Substitutions in a minibinder against a Streptomyces GNAT acetyltransferase

The target was a GNAT family acetyltransferase from an unclassified Streptomyces, possibly just one domain of the protein: MAASAQRRGIGRSLTTALIDDARAAGIEVLTLDARGDNTHALALYRSLGFVEYGRLPDFVAVGERRYDKVFYMVDFRRQG

The starting design was a 65-residue minibinder: LPNKKTRTLSFDELIDFLDTDNITFLDSYPKPDGRLYVFFDSKKKEYIDVFVTNEGKIEVVTEPA

The site combined a largely nonpolar surface, including target L14, L18, L32 and Y45, with polar groups at D21, T31 and N38. The binder met it with its first helix and several strands. None of these binders was made or assayed, so all structures and binding effects are computed predictions.

1. I15T/V50F/N54L ranked worse than the start. Binder I15, in the first helix, had rested against target G11 and L44, strand residue V50 against target L18, and loop residue N54 had grazed target I27. The variant could not be placed reliably. A smaller, polar threonine or a crowding phenylalanine could be responsible, but the substitutions were not separated.

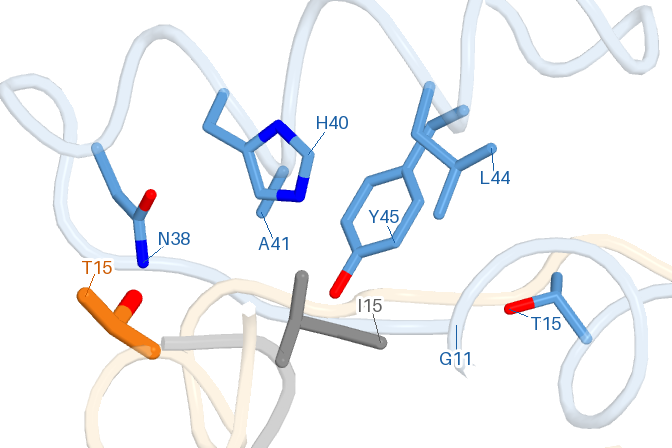
I15T laid onto the earlier pose near target G11, A41 and L44, with the old side chain gray, the new one orange and target residues blue. The close-ups each come from a single predicted structure, whose polar contacts are dashed; only those that persist from model to model count as bonds in the text.

2. E13I left predicted affinity about level and was not kept. The binder's helical glutamate had only brushed target N38, and isoleucine found no steady partner. The pose shifted: binder K5 gained backbone hydrogen bonds to target E28 and V29, while packing was lost at target L14, L18 and D21, so gains and losses may have cancelled.

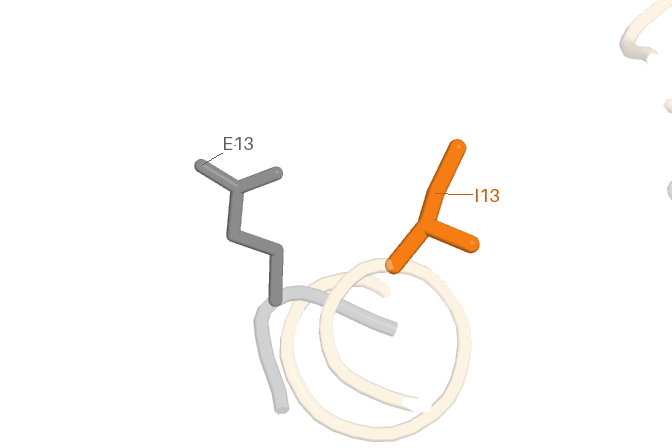
E13I, with no target residue close enough to be drawn.

3. R35K had a positive predicted effect and became the working design. On the binder's third strand, lysine preserved the salt bridge that arginine had made with target D21. Binder G56 gained a hydrogen bond to target T31, while binder V50 lost its packing on target L18. The contacts did not make clear why lysine was preferred.

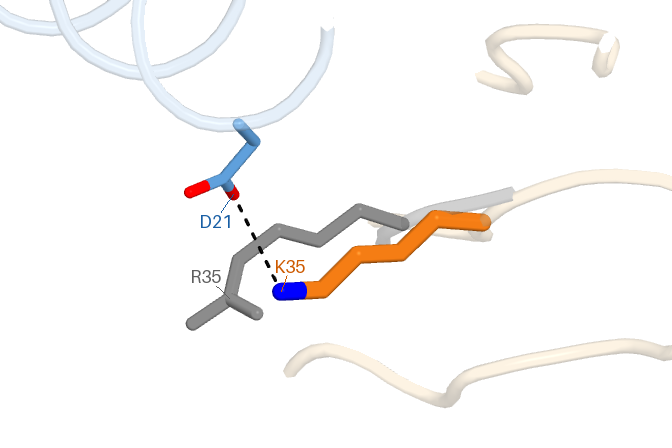
R35K beside target D21.

4. With L18F/E55P/I58L, predicted affinity fell sharply. Binder L18, in a loop, had packed against target I10 and L14, and E55 had just reached target V29. Binder I58 had lain against target L30 and paired its backbone with target T31. No dependable pose remained. Extra bulk, a rigid proline or the loss of a strand-favoring branched residue might each have contributed.

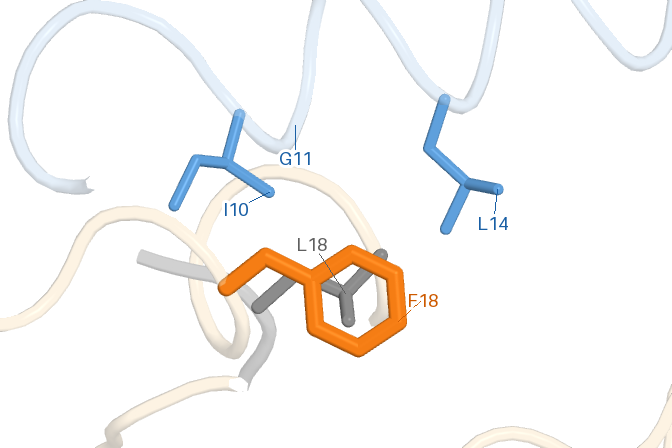
L18F with target I10, G11 and L14.

5. F39L was predicted to be harmful. Binder F39, on the third strand, had packed against target L14, and the leucine variant had no well-defined pose. Leucine is smaller but still nonpolar, and that one contact did not account for the result.

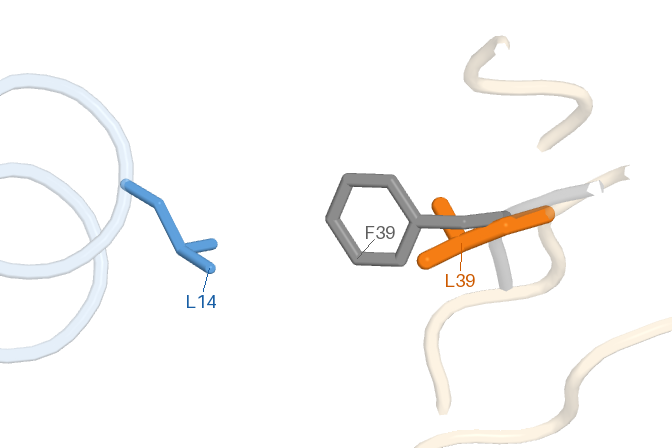
F39L laid onto the earlier pose, next to target L14.

6. S10T was predicted to be harmless but brought no gain, and serine stayed. This binder loop residue went from skimming target D33 to packing against it, presumably through the added methyl group. Such contact with a charged residue appeared to be worth little.

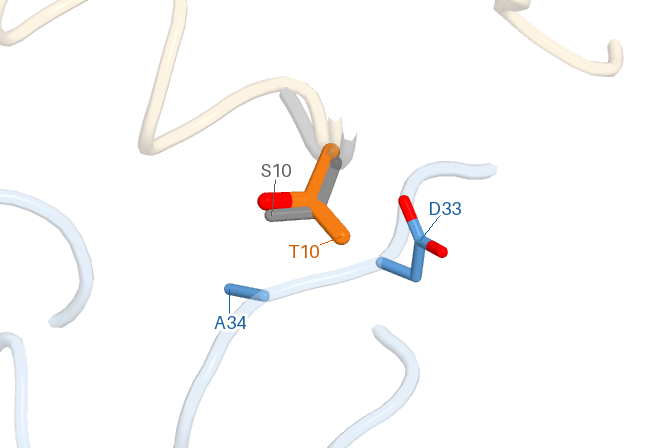
S10T near target D33 and A34.

7. K31M ranked worse. Binder K31, on the second strand, had no persistent contact with the target, yet the methionine variant could not be positioned with confidence. The interface offered no explanation.

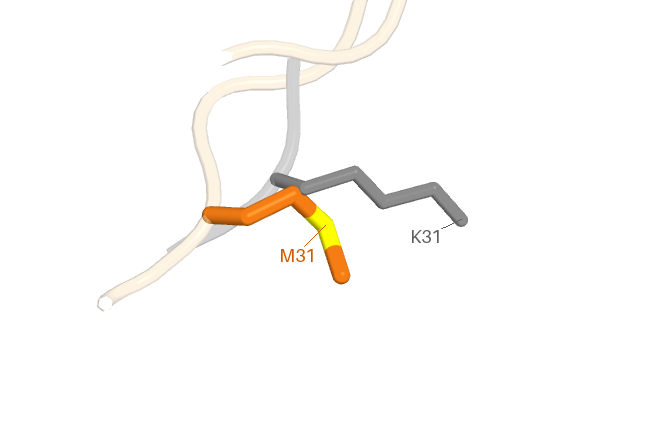
K31M, with no target residue near enough to show.

8. For L18F/Y37F/F39P, the predicted effect was strongly negative, and no reliable pose emerged. Binder L18 and F39 had both touched target L14, while binder Y37 had packed on target L18 and hydrogen-bonded to target D21. Phenylalanine lacks the tyrosine's hydroxyl, and proline removes a backbone NH that strands use for pairing. Both are plausible costs, though neither was isolated.

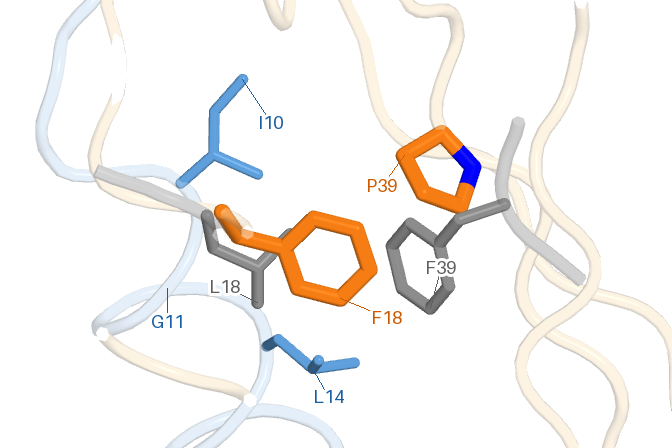
L18F and F39P with target I10, G11 and L14.

9. F11E ranked far worse. From the binder's first helix, F11 had reached into a pocket formed by target L14, T15, L18, L32 and Y45. The variant had no credible pose, probably because it traded a large nonpolar ring for a charge that is costly to bury.

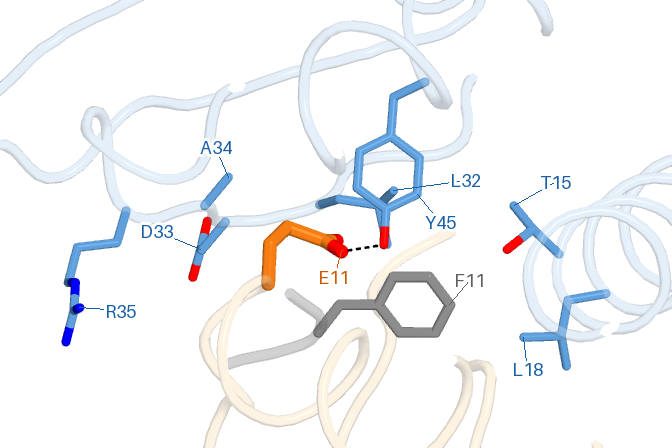
F11E among target T15, L18, L32 and Y45.

10. Predicted affinity fell with D12E. Binder D12, in the same helix, had packed against target A34 and N38 and hydrogen-bonded to N38 and the backbone of target R35, while its own backbone bonded to target Y45. Glutamate left the pose uncertain. Since the charge was unchanged, the extra methylene probably carried the carboxylate past its partners.

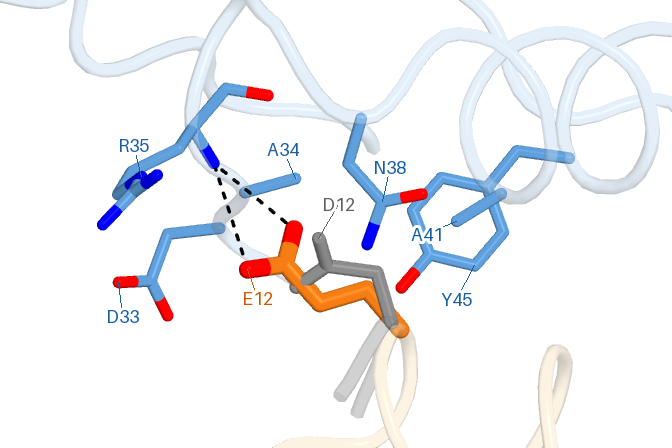
D12E near target A34, R35, N38 and Y45.

11. T20S/Y29I/E59K was predicted to be helpful, and all three substitutions entered the working design. None of the original binder residues had a steady target contact. Afterwards, loop residue S20 lightly touched target I10, while strand residues I29 and K59 still made no lasting contact. An effect on the binder's own fold or charge was possible, but no single substitution could be credited.

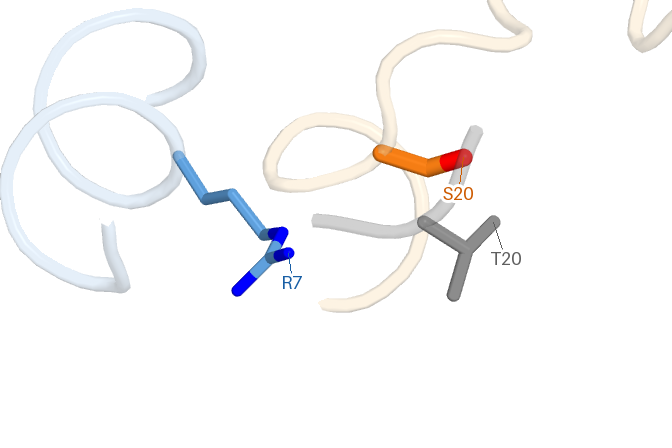
T20S with target R7.

12. L18W/D19Y/T53W was predicted to be very harmful. In the binder's loop, L18 had packed against target G11 and L14, and D19 against target R7 and R8. Strand residue T53 had grazed target I27. The variant could not be placed reliably. Three large aromatics may have crowded the interface, and tyrosine also removed a negative charge beside the target's arginines.

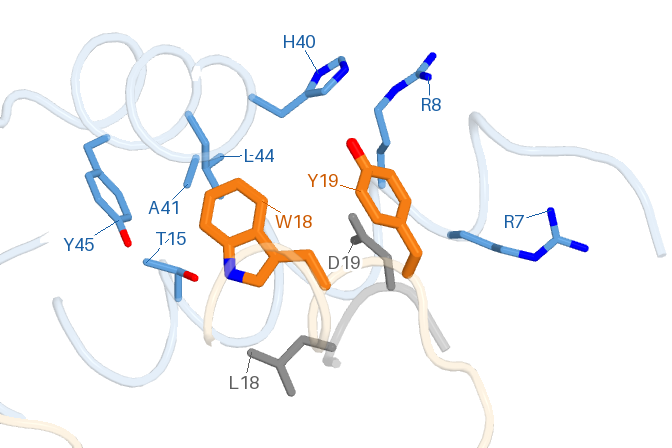
L18W and D19Y laid onto the earlier pose, with target R7, R8, L44 and Y45.

13. G56F ranked about the same and was not carried forward. Glycine, on the binder's fifth strand, had made backbone hydrogen bonds with target T31. Phenylalanine instead packed against target L18, D21, A22, A25 and I27. Binder D19 gained bonds to the backbone of target I10 and G11, while binder Y37 exchanged its packing on target L18 and D21 for L14. The ring seemed to replace existing interactions with others of similar worth.

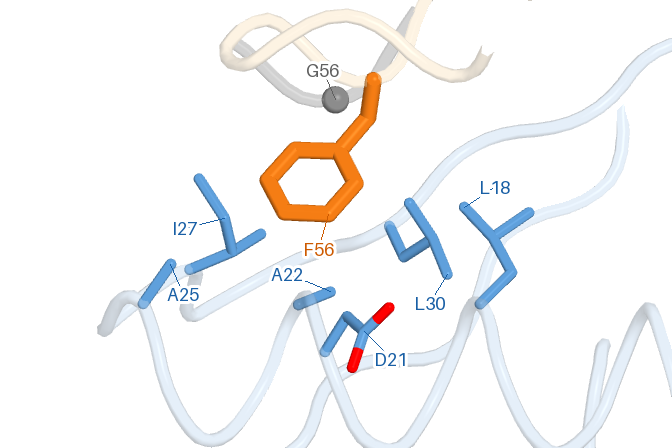
G56F near target L18, D21, A22, A25 and I27, with the old binder laid onto the new pose.

14. Predicted affinity dropped steeply with F11P/L18V/S20D, which gave no trustworthy pose. Binder F11 had filled the pocket at target T15, L18, L32 and Y45, binder L18 had met target G11 and L14, and S20 had brushed target I10. Losing the ring was a likely cause, consistent with F11E, although the two loop substitutions could also have mattered.

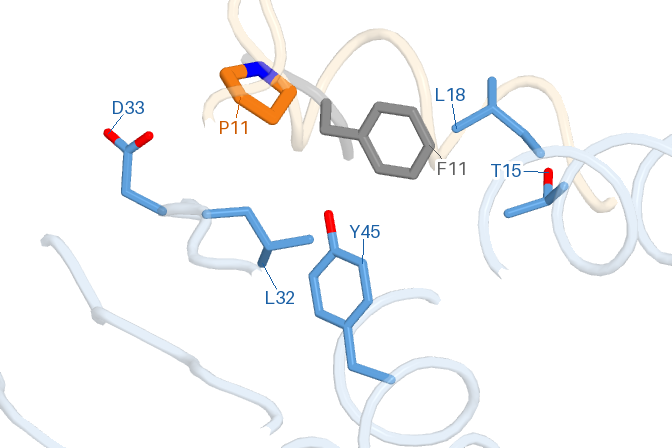
F11P among target T15, L18, L32 and Y45.

15. D12E, now made in the updated working design, ranked far worse. The binder's aspartate had still been hydrogen-bonded to target N38 and the backbone of target R35, and glutamate again left no settled pose. This strengthened the inference that side-chain length mattered here.

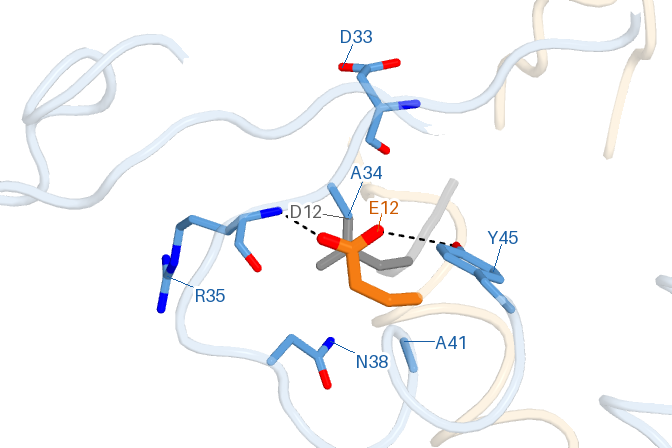
D12E with target D33, A34, R35 and N38.

16. F39L, repeated with T20S/Y29I/E59K present, raised predicted affinity greatly and joined the working design. Phenylalanine had packed against target L14, whereas leucine only lightly touched it and target I10. Binder I23 now packed on target I10, Y37 on target L14, and I58 on target L18, while binder D12 and L18 lost packing on target N38 and L14, respectively. The smaller side chain may have let its neighbors settle closer. Given its earlier negative result, the benefit apparently depended on the surrounding sequence.

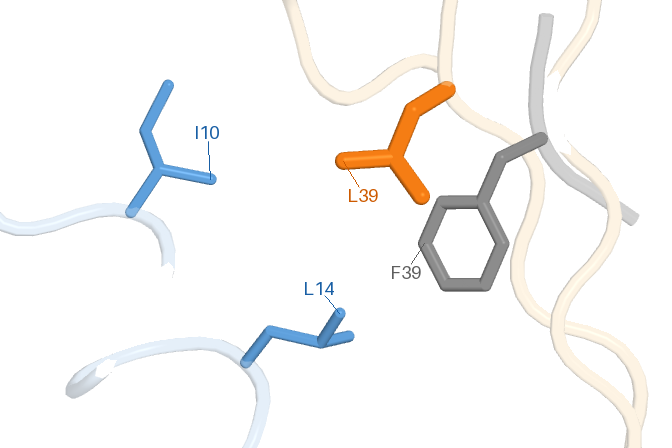
F39L beside target I10 and L14.

17. K35E had a strongly negative predicted effect. Binder K35 had packed against target D21 and formed a salt bridge with it, whereas glutamate held no steady contact. Reversing the charge probably turned attraction into repulsion, which fits both arginine and lysine having made the bridge.

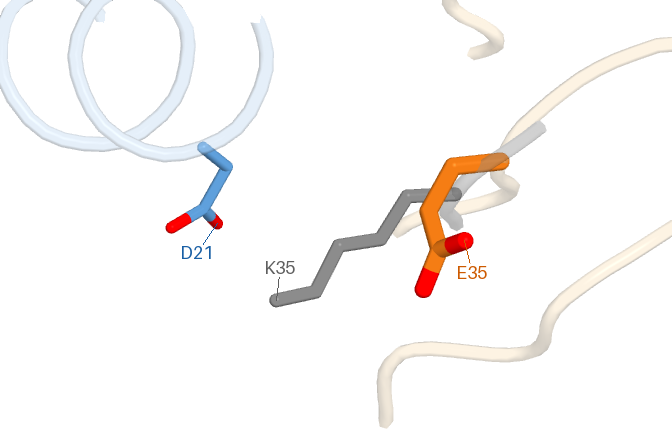
K35E near target D21.

The best design overall came from variant 16 and carried T20S/Y29I/R35K/F39L/E59K. It ranked far better than the start, with a confidently predicted interface: LPNKKTRTLSFDELIDFLDSDNITFLDSIPKPDGKLYVLFDSKKKEYIDVFVTNEGKIKVVTEPA

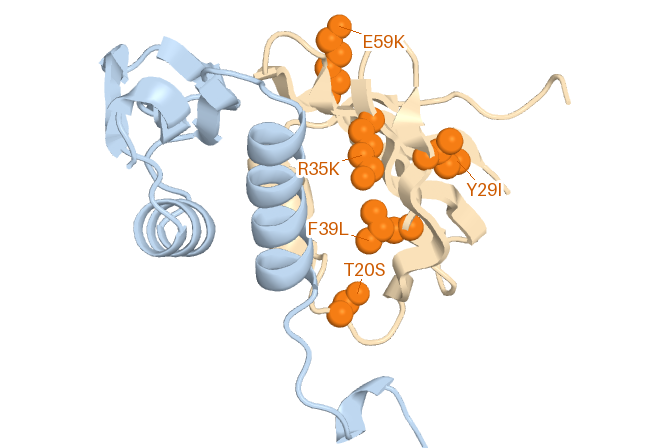
The final complex, with the target pale blue, the binder pale orange and side chains that differ from the start as orange spheres.

Against this target, the predictions favor a nonpolar core bordered by well-placed polar contacts. Three binder positions have the clearest support: a large nonpolar side chain such as F11 for the pocket around target L18, L32 and Y45, a short aspartate at 12 for target N38 and the R35 backbone, and a positive charge at 35, preferably lysine, for target D21. In the final model, binder I15, L18, I23, Y37, V52 and I58 extended the nonpolar contact, D16, D19 and Y37 added hydrogen bonds, and G56 paired with target T31, though their individual contributions are less certain. Leucine at 39 was favored only alongside T20S/Y29I/E59K.

The predictions argue against a buried charge at binder position 11, a longer acid at 12 and a negative charge at 35. Variants that introduced proline or replaced binder L18 also ranked poorly, but always carried other substitutions. Extra packing at binder positions 10 and 56 brought no predicted gain.